# Reading an Arginine-Rich Site: A Nanobody Against Acylphosphatase

Some protein surfaces offer a binder an obvious greasy pocket. This one doesn't. It combines several positively charged arginines, a glycine-rich loop with little side chain to hold, and a strand edge with exposed polar groups. A binder has to answer charge with charge, find hydrogen-bond partners, and still bury enough nonpolar surface.

The target is a bacterial acylphosphatase, possibly one domain of a longer protein. Acylphosphatases are small enzymes that hydrolyse acyl phosphates. The binder is a nanobody, a single antibody domain that makes contact mainly through three loops, CDR1 to CDR3. Every structure and every outcome below is computed, and no experiment stands behind any of them.

Target sequence: MIAKHLILSGRVQGVGFRDWMVTRARRLALAGWVRNRADGTLEALVAGDAPAVEELLRACRRGPPLADVTDIVETFAEPPAEPGFVKRATG

Starting nanobody: QVQLQESGGGLVQAGGSLRLSCAASGSDLSLYNVGWYRQAPGKQRELVAVILRGGPLYADSVKGRFTISRDNAKNTVYLQMDSLRPEDTAVYYCNADDGSRSDGDYWGQGTQVTVSS

Predicted starting complex, target first:
């Protein structure tokens, strides 16, 4: 069980990235959340089995078809308080 | 709150054209990233076209055939669909995504486009 906080940069908003990530994270039985940030980045907390977290990270480097991810900053984090993976309001 | 209403769908023969409209009320669409998605039976919903700050973007499957545009005075976004093919058959949805607002994104109820061969 690991948790990672992610900040994705590039063309990551307005291209369906949040819904795309929710679908994939749920398929991988991961917990956490994803949200847009006012600075144009995408922020996520992703927690679960280490291979599943790494698979989501690998998938996020491509993202949905119209995304263009230029950078991902990942740091270890505290796991979320609640199960499931959801979209959050912009922060 | 934003409410979105799609219109302009219908039945058209392959090679034909349709113009979809997404009219908004409750807020100014210029504040949003506005996109068109489509969902064919048995398929996942896919982003077809979107207006971002850097301009419009299109899925590869529709480049050169579809054009997204915005009329701020009418608070409406359009999808001009030319050279239609049977594989364009789907329910088309308008989406307004506000990355800077706390209430998330908004969807219309969809408009059916059917392209017969």
């Amino acid at each position: 069980m690991i948790a990672k906080h992610l900040i994705l940069s590039g063309r990551v908003q307005g291209v369906g990235f949040r819904d795309w990530m929710v679908t994939r994270a749920r398929r991988l039985a991961l917990a956490g959340w994803v949200r847009n940030r006012a600075d144009g980045t995408l922020e996520a907390l992703v927690a679960g089995d280490a291979p599943a977290v790494e698979e989501l990270l690998r998938a996020c480097r491509r993202g949905p078809p119209l995304a263009d991810v230029t950078d991902i900053v990942e740091t270890f984090a505290e796991p979320p308080a609640e199960p499931g993976f959801v979209k959050r309001a912009t922060g | 709150q934003v409410q979105l209403q799609e219109s302009g769908g219908g039945l058209v023969q392959a090679g034909g054209s349709l113009r979809l409209s997404c009219a908004a009320s409750g807020s100014d669409l210029s504040l949003y990233n506005v996109g068109w998605y489509r969902q064919a039976p048995g398929k996942q919903r896919e982003l077809v076209a979107v207006i971002l700050r850097g301009g419009p973007l299109y899925a590869d499957s529709v480049k050169g055939r579809f054009t997204i545009s915005r009329d701020n005075a009418k608070n409406t976004v359009y999808l001009q669909m030319d050279s239609l093919r049977p594989e364009d058959t789907a329910v088309y949805y308008c989406n307004a995504d506000d990355g800077s607002r706390s209430d998330g994104d908004y969807w219309g109820q969809g408009t059916q486009v059917t392209v017969s061969s």

Residues are numbered sequentially along each chain, not by an antibody scheme. Each design is compared with the incumbent, the best design so far.

## CDR3 facing Arg18

The first design carries Asp97Glu, in the binder's CDR3. In the starting nanobody, Asp97 forms a salt bridge with the target's Arg18. The mutation is predicted to render the binder more potent than the starting design, so it becomes the incumbent. Glu97 keeps the salt bridge, packs against Arg18, and adds side-chain hydrogen bonds to Asn36 and to the backbone of Gly14. The likely reason is reach: glutamate has the same charge on a longer side chain. The whole pose also shifts, so the local contacts may not be the full story.

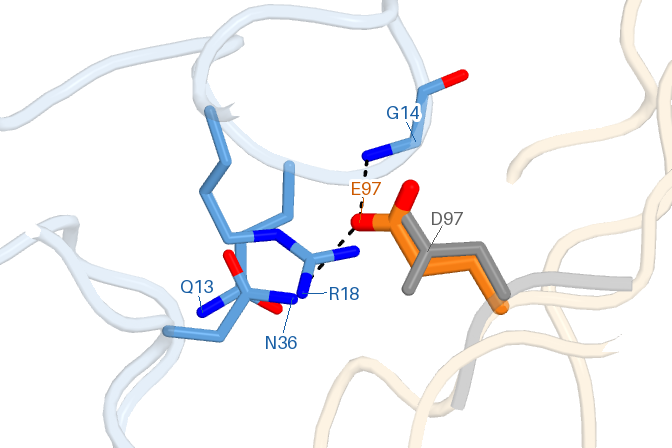
Asp97Glu in close-up, with the old side chain in gray, the new one in orange, and the target's Gln13, Gly14, Arg18 and Asn36 in blue. These views use one predicted model apiece and draw its polar contacts as dashes; only those that persist from model to model count as bonds in the text.

## CDR2 over Arg11

Leu52Tyr changes a CDR2 residue that packs on the target's Arg11 and Gly14. The mutation is predicted to weaken affinity for the target, and the incumbent stays. Tyr52 still packs on Arg11 but loses Gly14. Elsewhere, the binder's Tyr37 gains contacts with Gly16, and Asp105 packs on Arg18. A likely reason is that the larger, partly polar ring suits this spot less well than leucine, and the new contacts don't make up for it.

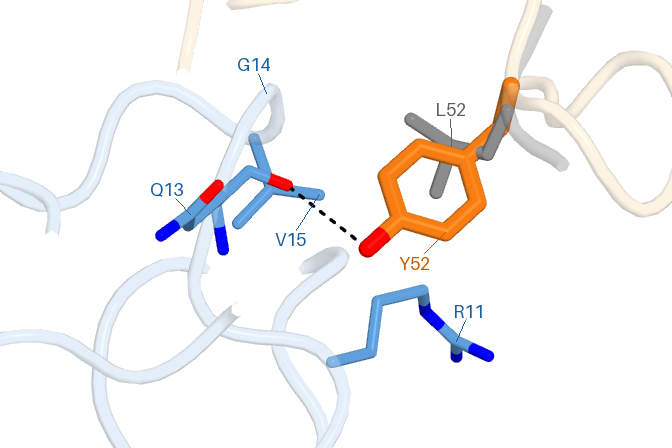
Leu52Tyr beside the target's Arg11, Gln13, Gly14 and Val15.

Leu57Gln sits further along CDR2, where Leu57 also packs on Arg11. With glutamine here, the interface is expected to bind worse, and the incumbent is unchanged. Gln57 makes only glancing contact with Arg11 and Leu66. The polar amide probably gives up nonpolar packing without finding a hydrogen bond in return.

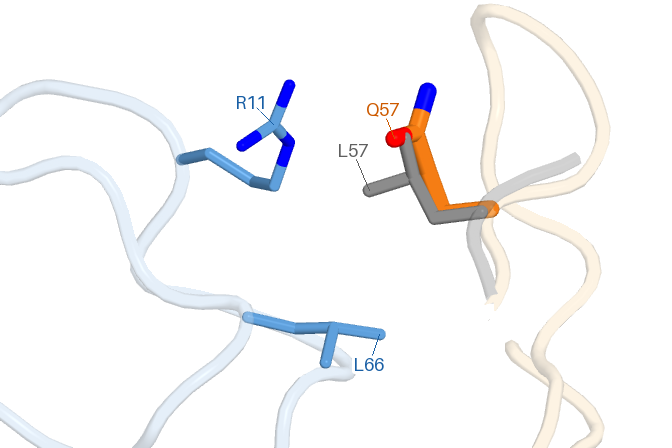
Leu57Gln beside the target's Arg11 and Leu66.

## CDR3 along Asn36 and Thr90

The next design combines four mutations: Ser30Arg in CDR1, and Gly99Gln, Ser100Gly and Asp103Asn in CDR3. In the incumbent, Ser30 and Asp103 have no steady target contact. Gly99 lightly touches Gln13, Asn36, Arg37 and Ala38, and Ser100 brushes Thr90. Scored against the incumbent, the set comes out better in the prediction, and all four mutations are carried forward. Asn103 now hydrogen-bonds through its side chain to Thr90 and to the backbone of Asn36, and packs on Asn36 and Ala89. Gly100 pairs backbone to backbone with Ala38. Arg30 still touches nothing steadily, and Gln99's contacts remain light. A neutral amide may suit this polar stretch better than a charged acid, but the four changes arrive together, so none can claim the gain.

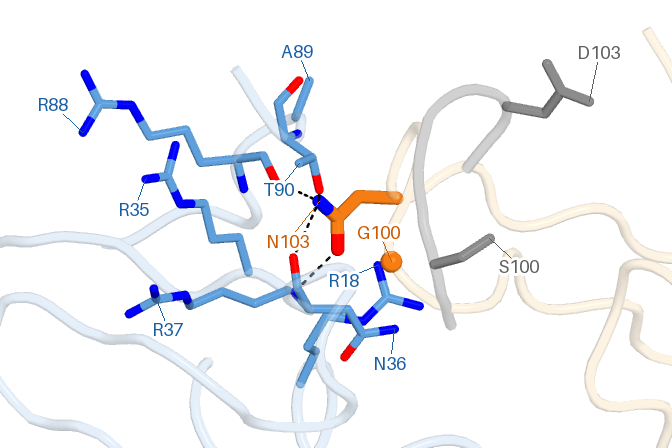
Asp103Asn and Ser100Gly, with the old binder laid onto the new pose, near the target's Arg18, Arg35, Asn36, Arg37, Arg88, Ala89 and Thr90.

Asn103Gly then removes the side chain that makes those contacts with Asn36, Ala89 and Thr90. The variant is modelled as engaging the target about as strongly as the incumbent does, which stays in place. Gly103 offers a backbone hydrogen bond to Arg18 instead, while Gly100 loses its pairing with Ala38. The new bond to Arg18 may offset some of the loss. Either way, the asparagine side chain doesn't look essential here.

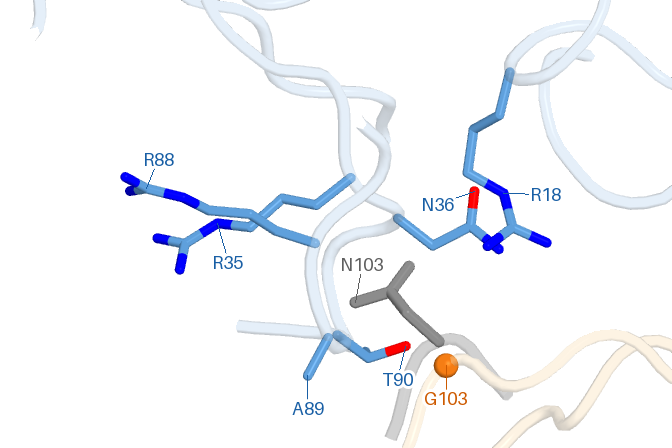
Asn103Gly near the target's Arg18, Arg35, Asn36, Arg88, Ala89 and Thr90.

Gly104Glu is next door, at a glycine with no steady target contact. The mutation is predicted to make the binder more potent than the incumbent, and it is carried forward. Yet Glu104 makes no steady contact either, and Gly100's pairing with Ala38 disappears. Asp105 does move out of the neighborhood of the target's like-charged Asp19. A negative charge is plausible near so many arginines, but the contacts don't explain this gain.

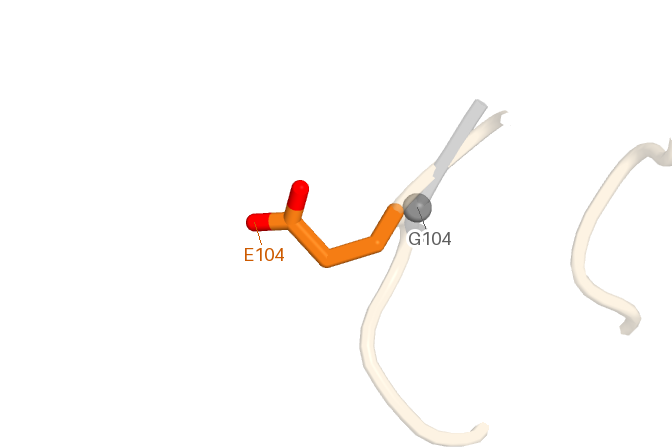
Gly104Glu in CDR3, with no target residue close enough to be drawn.

## CDR2 near Arg11 and Leu66

Leu57Pro returns to the CDR2 leucine that packs on Arg11. The mutation is predicted to leave affinity about as it is, and the incumbent stays. Pro57 packs on both Arg11 and Leu66, although Leu52 loses its contact with Gly14. Proline is nonpolar like leucine, which may be why it holds up where glutamine does not.

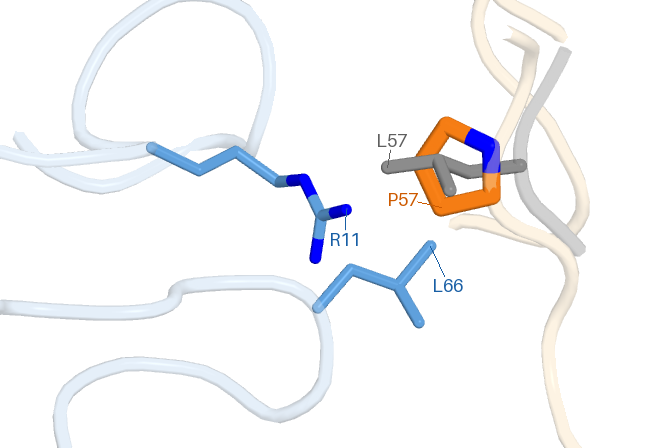
Leu57Pro beside the target's Arg11 and Leu66.

Tyr58Phe removes a hydroxyl from a CDR2 residue that only grazes Leu66. The interface is expected to bind no differently, and the incumbent stays. Phe58 grazes Leu66 in the same way, so the hydroxyl seems to contribute little.

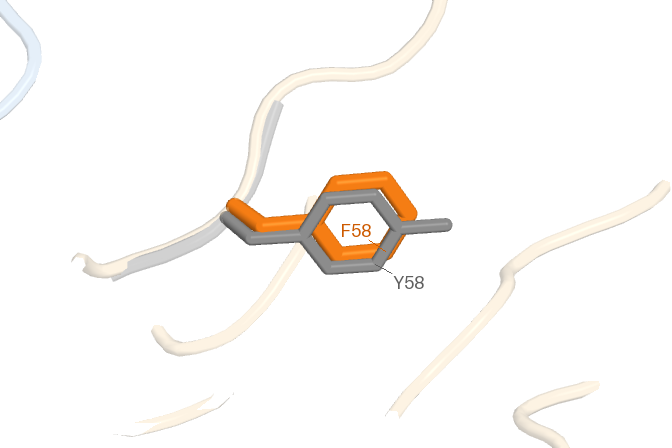
Tyr58Phe in CDR2, with no target residue close enough to be drawn.

Leu52Phe tests an aromatic ring without a hydroxyl at the position that packs on Arg11 and Gly14. Scored against the incumbent, it is predicted to be worse and is not kept. Phe52 retains both contacts, while Asp105 again sits close to Asp19. The bulkier, flat ring may fit less comfortably than leucine, though the contacts themselves hardly show it.

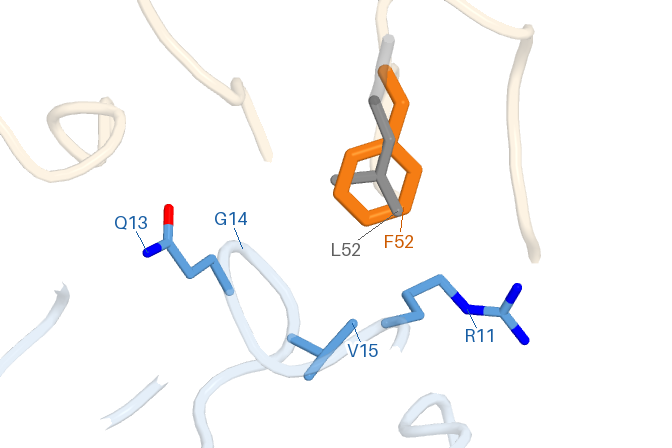
Leu52Phe near the target's Arg11, Gln13, Gly14 and Val15.

## CDR3 by Gln13, CDR2 by Leu66

Gln99Gly reverses one of the earlier CDR3 changes, at a residue that lightly touches Gln13, Asn36, Arg37 and Ala38. In the model, the variant engages the target about as strongly as the incumbent, which remains. Gly99 keeps light contact with Gln13 and Asn36. Glu97 loses its packing on Gly14, Asp98 loses a backbone hydrogen bond to Asn36, and Asp105 nears Asp19. Gln99's contacts were slight to begin with, which may be why losing its side chain costs little.

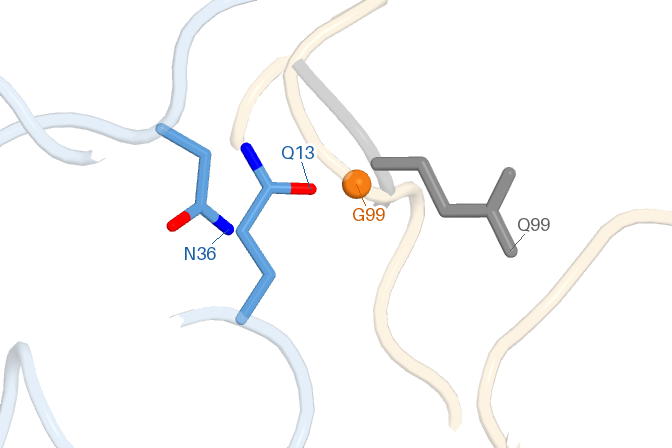
Gln99Gly near the target's Gln13 and Asn36.

Ala59Gln enlarges a small CDR2 residue that lightly touches Leu66. The change is predicted to render the binder less potent, and the incumbent stays. Gln59 still only brushes Leu66. The changes elsewhere match those seen with Gln99Gly, which has no clear predicted cost, so they are a poor explanation. A longer, polar side chain beside a leucine is a more likely culprit.

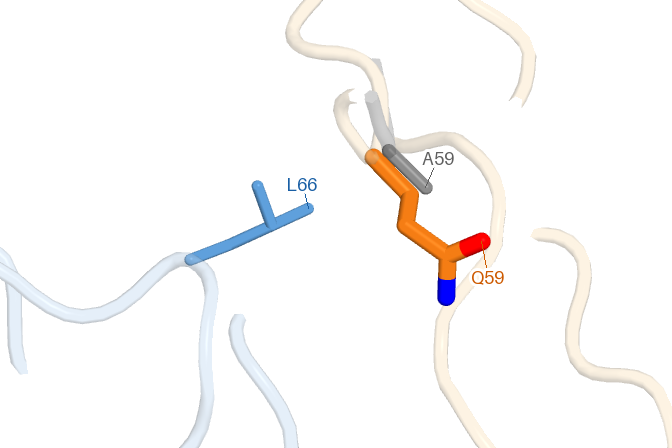
Ala59Gln beside the target's Leu66.

## CDR3 at Thr90, and the rim of CDR2

Ser102Thr adds a methyl group to a CDR3 residue that lightly touches Ala89 and Thr90. The mutation is predicted to improve affinity, and it joins the incumbent. Thr102 now pairs backbone to backbone with Thr90 and makes a further backbone hydrogen bond to it. The side chain forms neither bond. Its branch close to the backbone may instead favor a loop shape that allows them.

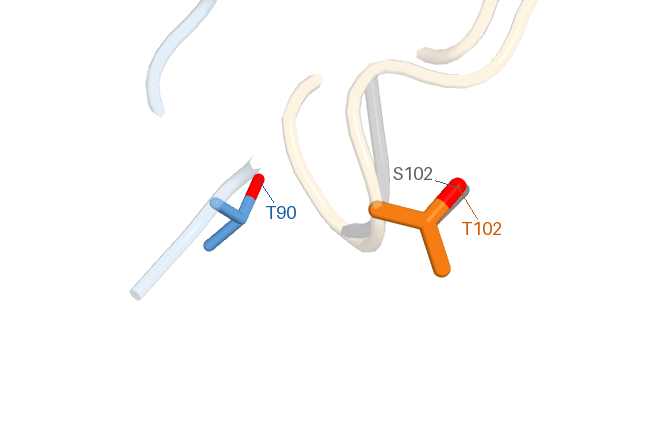
Ser102Thr beside the target's Thr90.

Arg53Lys swaps one positive CDR2 residue for another, at a position with no steady target contact. The interface is expected to bind no differently, and the incumbent stays. Lys53 also makes no steady contact, though Thr102 loses one of its hydrogen bonds to Thr90. The preserved charge fits the unchanged prediction.

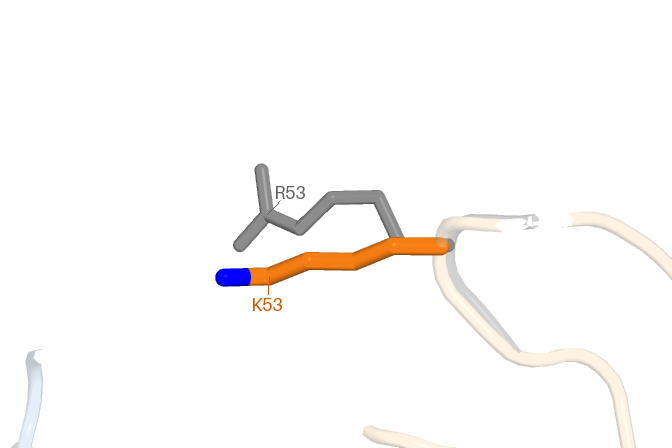
Arg53Lys in CDR2, with no target residue close enough to be drawn.

Thr102Leu changes the residue whose backbone bonds to Thr90. Scored against the incumbent, it is predicted to be worse and goes no further. Leu102 only skims Ala89 and Thr90, its backbone bonds gone. Glu97 also loses its packing on Gly14, and Asn103 its hydrogen bond to Arg18. Leucine is greasier but lacks threonine's branch next to the backbone, which may matter more here.

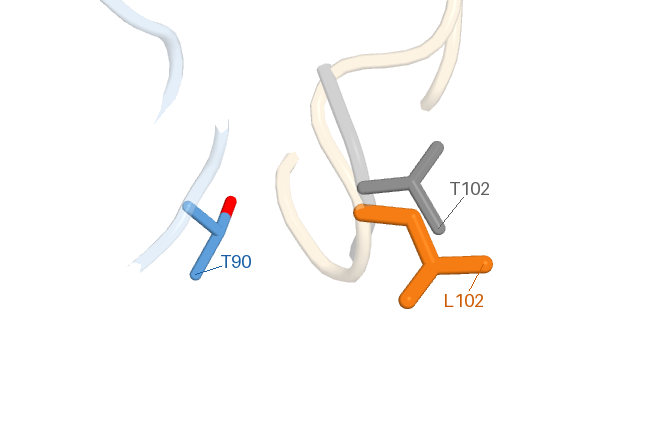
Thr102Leu beside the target's Thr90.

## CDR1 and CDR3 together

Another design makes four mutations at once: Asn33Leu in CDR1, and Gln99Tyr, Gly100Leu and Asn103Trp in CDR3. In the incumbent, Asn33 packs on Gly14, Gln99 makes light contacts, and Gly100 gives a backbone hydrogen bond to Thr90. Asn103 hydrogen-bonds to Arg18, Thr90 and the backbone of Asn36, and packs on Arg35, Asn36 and Ala89. The variant is modelled as engaging the target far less strongly than the incumbent, which stays. The prediction doesn't settle on a trustworthy arrangement, so there are no new contacts to interpret. Adding so much nonpolar bulk to a polar, closely fitted region is a plausible cause, but no single mutation can be blamed.

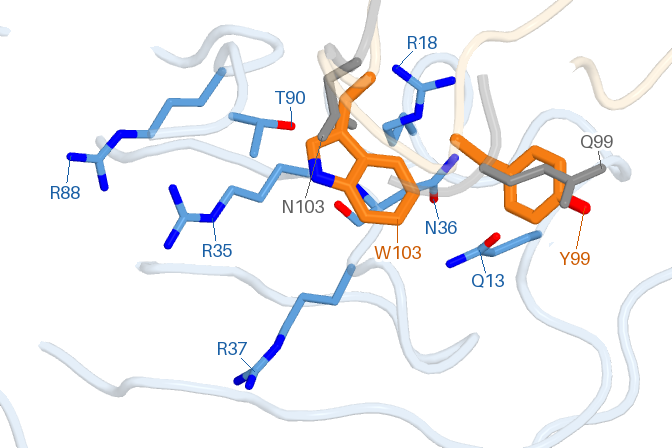
Asn103Trp and Gln99Tyr, laid onto the earlier design's pose, near the target's Gln13, Arg18, Arg35, Asn36, Arg37, Arg88 and Thr90.

## CDR2 against Gly14

Leu52Glu places a negative charge where leucine packs on Arg11 and Gly14. The mutation is predicted to make the binder less potent, and the incumbent stays. Glu52 packs on Arg11 but forms no salt bridge, and its contact with Gly14 is gone. Val50 now packs on Gly14, Arg53 hydrogen-bonds to the backbone of Ala38, and Thr102 loses one bond to Thr90. A charge that finds no partner probably pays for the water it sheds.

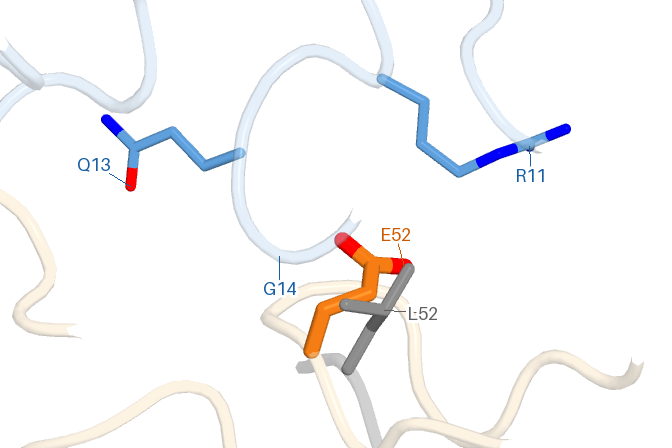
Leu52Glu near the target's Arg11, Gln13 and Gly14.

Val50Asn alters a CDR2 residue that lightly touches Gly14. The mutation is predicted to weaken affinity, and the incumbent stays. Asn50 does gain a side-chain hydrogen bond to Gly14's backbone, and Arg53 one to Ala38's. But Glu97 loses its packing on Gly14, and Thr102 one bond to Thr90. The polar swap may cost more in nonpolar character and neighboring contacts than its new bond returns.

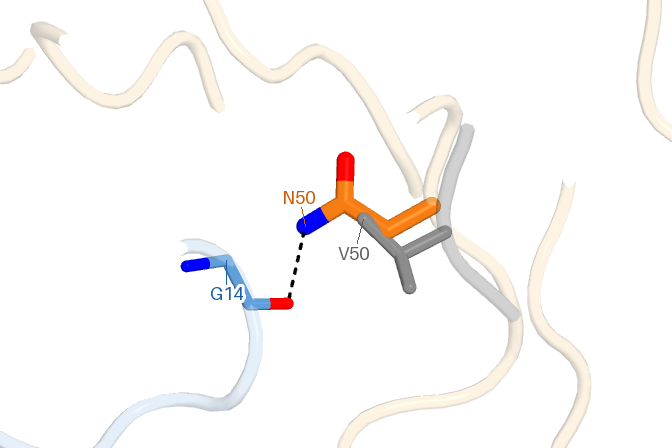
Val50Asn beside the target's Gly14.

## The complete interface

The best design overall is therefore the one with Ser30Arg, Asp97Glu, Gly99Gln, Ser100Gly, Ser102Thr, Asp103Asn and Gly104Glu. It is predicted to bind far better than the starting nanobody.

Best design: QVQLQESGGGLVQAGGSLRLSCAASGSDLRLYNVGWYRQAPGKQRELVAVILRGGPLYADSVKGRFTISRDNAKNTVYLQMDSLRPEDTAVYYCNAEDQGRTNEDYWGQGTQVTVSS

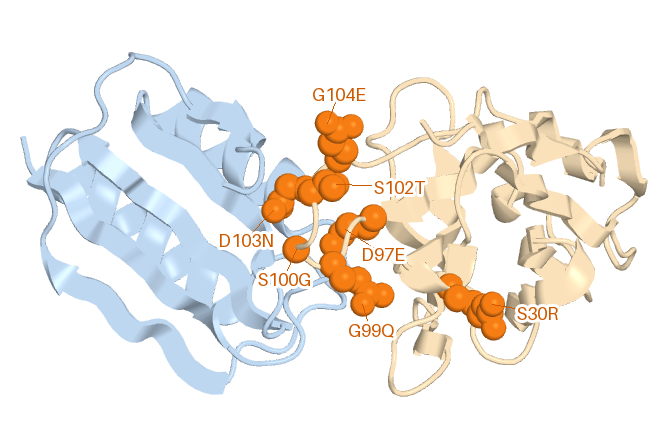
The whole complex, with the target in pale blue, the binder in pale orange, and side chains that differ from the start as orange spheres.

## What this target wants from a binder

The predictions favor a division of labor. CDR3 handles charge and hydrogen bonds. Position 97 wants a negative side chain long enough to engage Arg18, Asn36 and Gly14 together, and glutamate is favored over aspartate. Position 102 favors threonine over both serine and leucine, apparently because of how the backbone meets Thr90. Glutamate is favored over glycine at 104, for reasons the contacts leave open.

CDR2 supplies the nonpolar side. Position 52 favors leucine over tyrosine, phenylalanine and glutamate. Position 57 accepts leucine or proline but not glutamine. Valine at 50 and alanine at 59 are favored over the polar replacements tried.

Other positions look forgiving: Tyr58 tolerates phenylalanine, Arg53 tolerates lysine, and glycine serves about as well as Gln99 or Asn103. The separate effects of Ser30Arg and Ser100Gly remain unknown.

The predictions advise against putting polar groups into the CDR2 packing surface, and against loading CDR1 and CDR3 with several bulky nonpolar residues at once. They also carry a broader lesson: a new hydrogen bond is not automatically a gain, because its value depends on what the rest of the interface gives up.